# Editing a nanobody against a PaaI family thioesterase

The target is a PaaI family thioesterase from Eubacteriales: MVDLNLLEAGNVWKFIGMEIVRNSEGRPGVQVINTNNLRQVYGAMHGGIISMAVDAAGAVVVNEHVGRDFAVSTVELKVNYLLPVIDSDIVVYAKIVKKGKRLMVTTVEVLDNMANIVAVGIVTYIVKPIDNSSK

The starting nanobody binder, numbered sequentially like the target: QVQLVESGGGLVQAGDSLRLSCAASGRTVFIYAMGWFRQAPGKERERVASIEFTRDSTDYADSVKGRFTISRDNAKRTLYLQMNTLKPEDTAVYYCAAYGLRDKVYWGQGTQVTVSS

All structures and binding outcomes here are computed predictions, with nothing measured in an experiment.

## 1. T28L and L101V

The binder's T28 (CDR1) hydrogen-bonds to target N113, and its L101 (CDR3) rests against target V21. The mutant looks like a worse binder than the starting template in the predictions, and is dropped. It has no reliable pose. Losing a hydroxyl at 28 or shortening the hydrophobic side chain at 101 could be responsible.

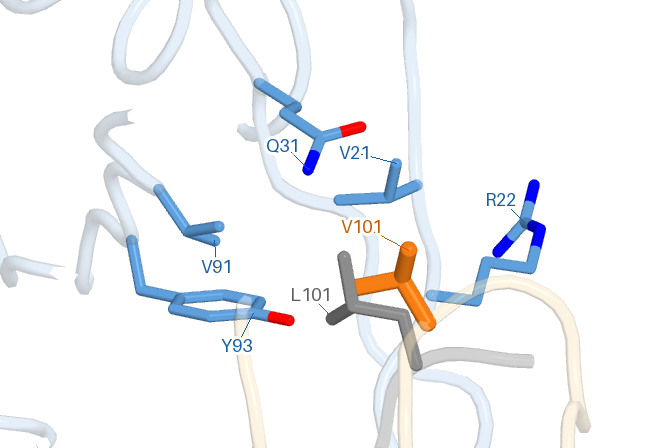
L101V near target V21, Q31 and V91, with the old side chain gray, the new one orange and target residues blue. Only one of the repeated predictions is pictured each time, with dashes for its possible hydrogen bonds; the discussion ignores those that don't recur across predictions.

## 2. I31V and R102Q

I31 (CDR1) makes a backbone-to-backbone hydrogen bond with target N113. R102 (CDR3) forms a salt bridge with target E19 and bonds to the target's I20 backbone. The pair is likely an improvement, as modelled, and becomes the template. V31 keeps the backbone bond, while Q102 only grazes target V21 and R22. These contacts don't explain the gain, but the salt bridge appears dispensable.

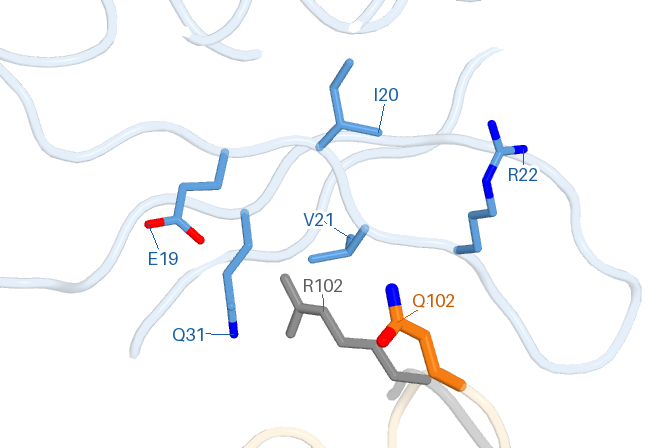
R102Q beside target E19, I20, V21 and R22.

## 3. V29N and F30Y

In CDR1, V29 brushes target N113. F30 nestles among target V91, L111, N113 and A115, and its backbone bonds to N113. Predicted binding after these edits is, tentatively, greatly reduced, so the template stays. No dependable pose emerges. Both edits add polarity, and a tyrosine hydroxyl may suit that largely hydrophobic patch poorly.

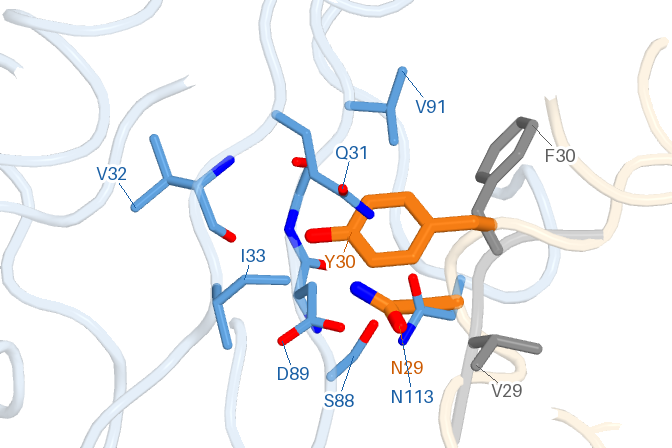
F30Y and V29N laid onto the earlier pose, near target D89, V91 and N113.

## 4. Y32D

Y32 (CDR1) now makes only glancing contact with target S24. Predicted binding after Y32D is stronger, and the edit is carried forward. D32 hydrogen-bonds to S24, while binder Q102 gains packing against target V21 and a bond to the target's R22 backbone. A short hydrogen-bond acceptor probably suits this serine better than a bulky ring, and may let CDR3 settle closer.

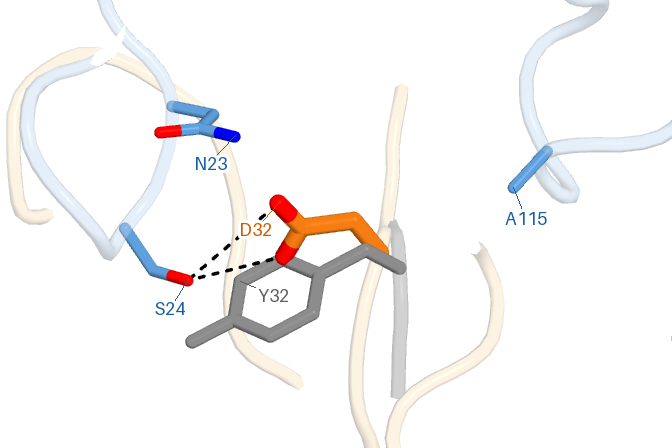
Y32D beside target N23 and S24.

## 5. F30L and F53Y

F30 occupies the target's V91/L111 patch, and F53 (CDR2) lies against target M114 and A115. The binder bearing both edits badly underperforms the template in the predictions and is discarded. Its placement is uncertain. Leucine may fill the patch less well than a flat ring, though the added hydroxyl at 53 could also contribute.

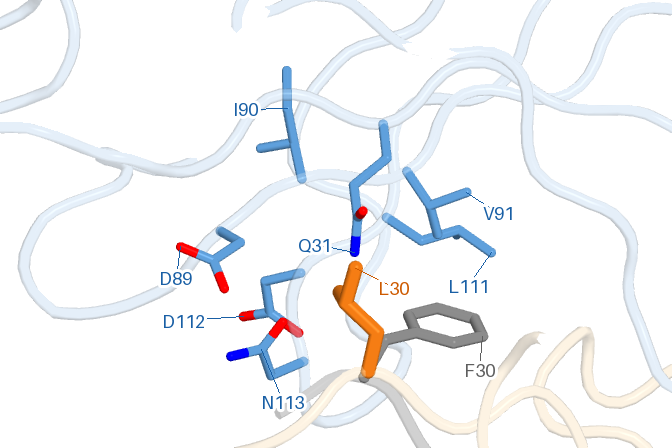
F30L near target V91, L111 and N113.

## 6. D32N and L101S

D32 bonds to target S24, and L101 now packs against target V21, N23 and V91. When it comes to this pair, predicted binding gets much worse, and neither edit is kept. There is no trustworthy pose. Serine gives up most of leucine's hydrophobic surface and asparagine removes a charge, so either could matter.

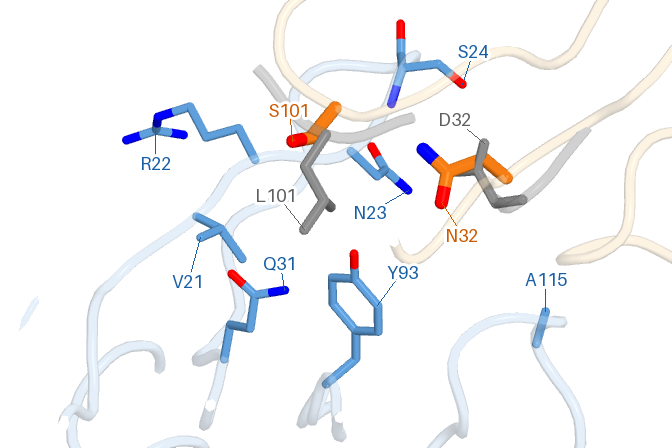
L101S and D32N laid onto the earlier pose, near target V21, N23 and S24.

## 7. D32L and G100E

D32 supplies the hydrogen bond to target S24, while G100 (CDR3) skims target N23 and S24. This mutant looks like a far worse binder than the template in the model and is rejected. It finds no convincing pose. Leucine's side chain cannot hydrogen-bond, and glutamate may crowd a spot where glycine needs almost no room.

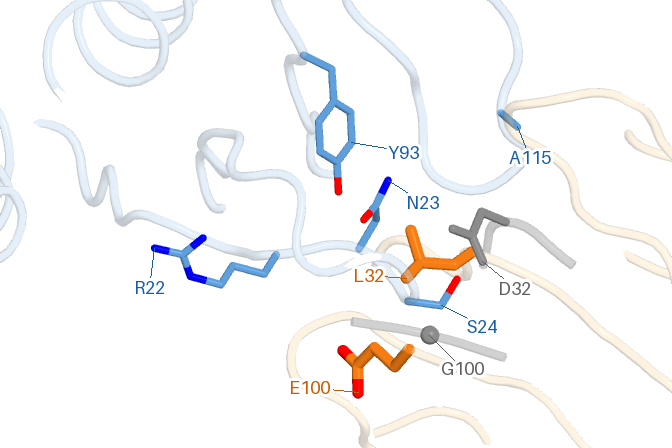
D32L and G100E near target R22, N23 and S24.

## 8. V29S and Q102R

V29 lightly contacts target N113. Q102 leans on target V21 and hydrogen-bonds with the target's R22 backbone. The combination is likely a major setback for predicted binding, so the template stands. With no reliable pose, there is no evidence that restoring arginine restores the original salt bridge. The polar edit at 29 could equally be the problem.

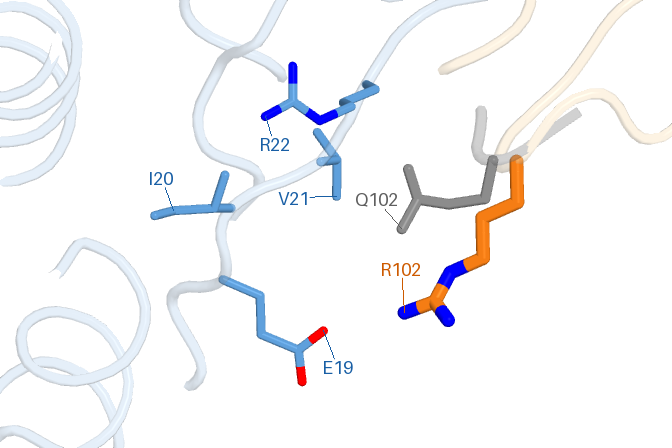
Q102R laid onto the earlier pose, beside target E19, V21 and R22.

## 9. V29L and F53H

V29 sits at the edge of target N113, and F53 covers target M114 and A115. Modelled binding after these edits is tentatively reduced, and both are dropped. L29 still only brushes N113, H53 just grazes A115, and binder V31 loses its backbone bond to N113. Either edit might have nudged CDR1 out of position.

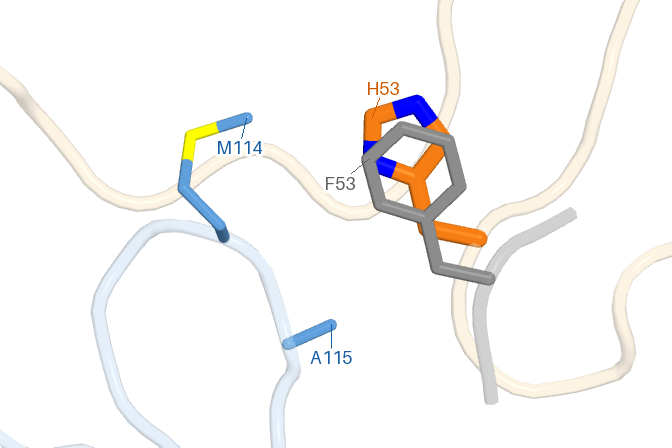
F53H beside target M114 and A115.

## 10. R27F

R27 (CDR1), which began in a salt bridge with target D89, now scarcely reaches it. Predicted binding after R27F is about the same, and the template is unchanged. F27 packs against target M114 and bonds to target N113 through its backbone, but binder T28 loses its own backbone bond to N113. The gains and the loss plausibly cancel.

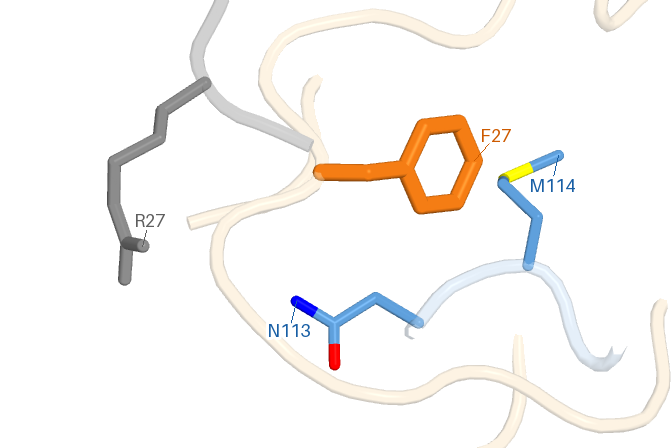
R27F near target N113 and M114, with the old binder laid onto the new pose.

## 11. F30T and G100Y

F30 sits against target V91, L111, N113 and A115, and G100 passes close to target N23 and S24. The binder bearing these edits is predicted to fall far short of the template and is set aside. No clear pose is found. Threonine probably underfills the hydrophobic patch, while tyrosine may be too large at 100.

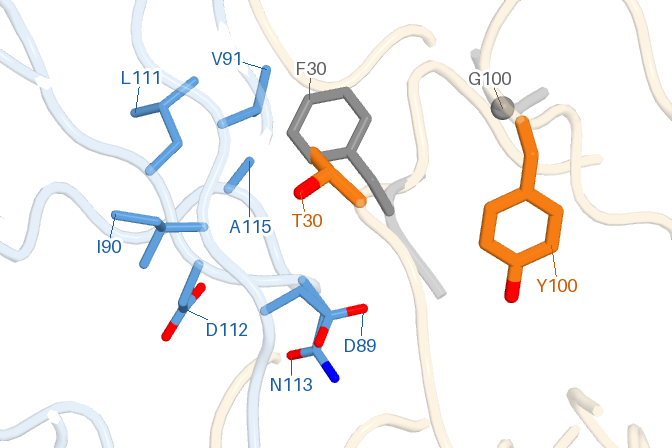
F30T and G100Y, with target V91, L111, N113 and A115.

## 12. F30W

F30 combines packing on the target's V91/L111 patch with a backbone bond to target N113. With F30W, predicted binding gets worse, so phenylalanine stays. W30 covers the same patch and reaches target D112, and binder D32 gains a bond to the target's S24 backbone. However, binder residues 30 and 31 lose their backbone bonds to N113, and F53 loses its packing on target A115. The larger ring seems to fit only by displacing the loop.

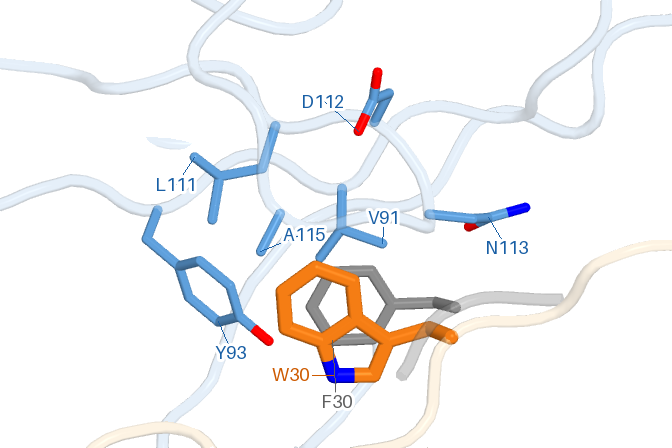
F30W among target V91, L111, D112, N113 and A115.

## 13. G100P

G100 has only faint contact with target N23 and S24. The G100P mutant looks like a much poorer binder than the template in the predictions and is not kept. Its pose is unresolved. Since the glutamate and tyrosine mutants also fared badly, CDR3 may need glycine's small size or its freedom of backbone angles.

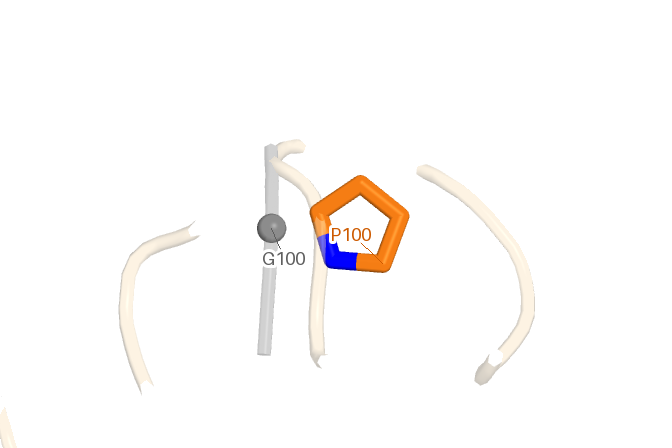
G100P, with no target residue close enough to be drawn.

## 14. V29S and T58I

V29 grazes target N113, while T58 (CDR2) has no consistent target contact. The pair is likely a large setback, as computed, and the template remains. Again there is no dependable pose. Every mutant with a polar residue at 29 has behaved this way, suggesting that valine helps shape CDR1, although each carried a second edit.

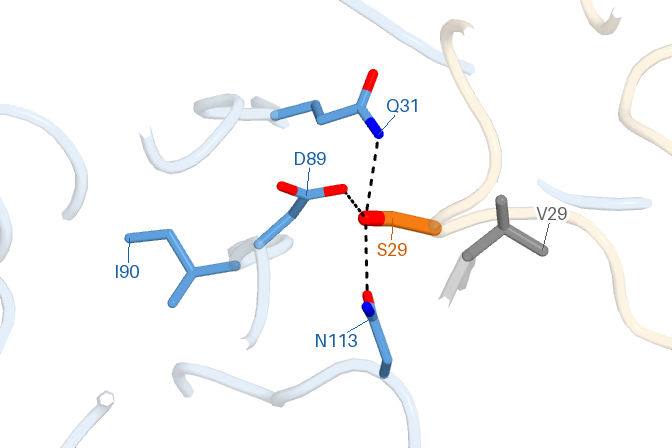
V29S near target Q31, D89 and N113.

## 15. F53Y and L101F

F53 rests on target M114 and A115, and L101 on target V21, N23 and V91. Predicted binding after these edits is, tentatively, sharply reduced, and both are discarded. Y53 keeps the same partners. F101 retains V21 and V91 but trades N23 for target Q31, while binder Q102 loses its V21 packing and a bond to the target's R22 backbone. The ring at 101 may push its neighbor away, though that edit is not isolated.

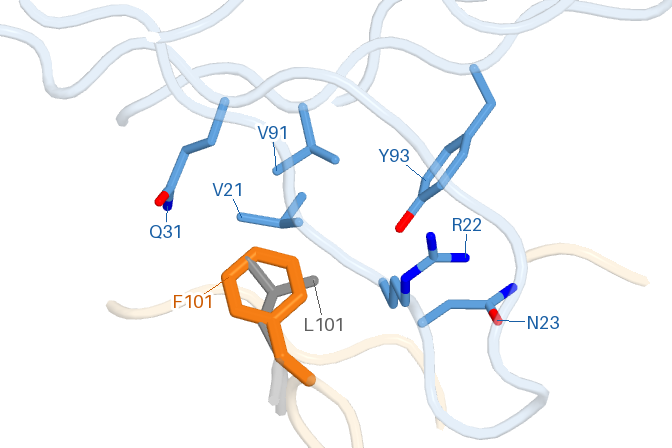
L101F among target V21, N23, Q31 and V91.

## 16. R27F and F53L

R27 hardly contacts target D89, and F53 packs against target M114 and A115. Predicted binding after this pair is stronger, making it the new template. F27 again packs on M114 and takes over T28's backbone bond to target N113. L53 only brushes M114 and A115, but binder T54 now bonds to the A115 backbone and packs on target I117, while F30 reaches target D112.

Since R27F alone made little difference, the gain seems to need F53L, by itself or in combination. A smaller hydrophobic residue may let CDR2 move closer.

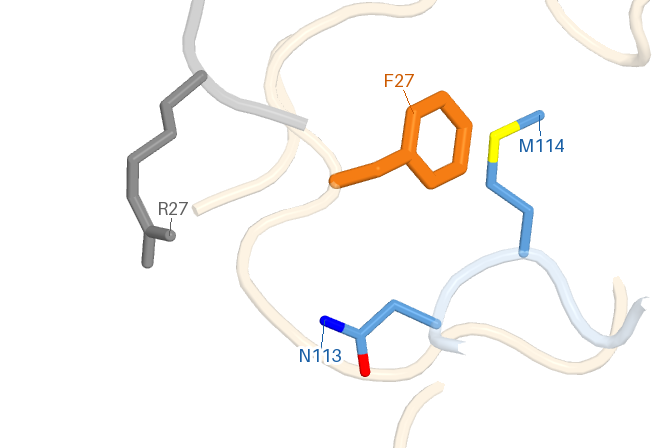
R27F beside target N113 and M114, with the old binder laid onto the new pose.

## What this target wants from a binder

The best design carries R27F, I31V, Y32D, F53L and R102Q. It has a confidently modelled interface and is predicted to bind far better than the start.

Its sequence: QVQLVESGGGLVQAGDSLRLSCAASGFTVFVDAMGWFRQAPGKERERVASIELTRDSTDYADSVKGRFTISRDNAKRTLYLQMNTLKPEDTAVYYCAAYGLQDKVYWGQGTQVTVSS

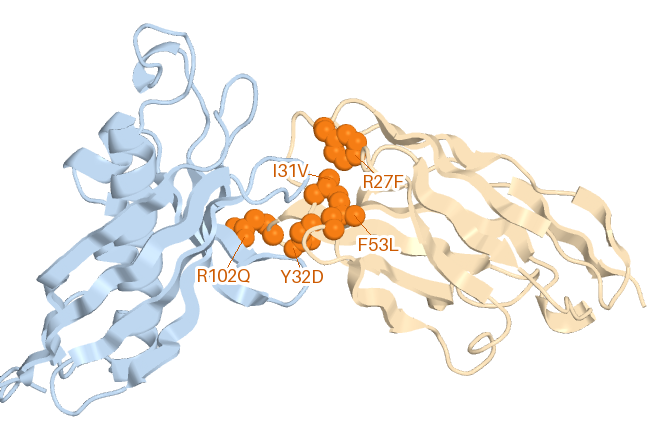
The whole final complex, with the target pale blue, the binder pale orange and side chains that differ from the start as orange spheres.

In CDR1, the predictions favor phenylalanine at 30 on the target's V91/L111/A115 patch, with the backbones of binder residues 27, 30 and 31 bonded to target N113. F27 adds packing on target M114. At 32 they favor a short acceptor, aspartate, which bonds to target N23 in the final model after earlier pairing with S24.

In CDR3, they favor glycine at 100, leucine at 101 against target V21, N23 and V91, and glutamine at 102 along the target's R22 backbone. Binder Y99 also packs on target S24.

In CDR2, leucine at 53, alongside F27, accompanies T54's contacts with target A115 and I117. The final model also has a salt bridge from binder R55 to target E109 and a hydrogen bond from framework K76 to target N116, neither tested by an edit.

The predictions argue most directly against tryptophan at 30 and proline at 100. Paired edits also warn against other replacements at those positions, polar residues at 29, and resizing L101. Overall, they favor close fit and intact backbone hydrogen bonds over extra bulk or the starting salt bridges.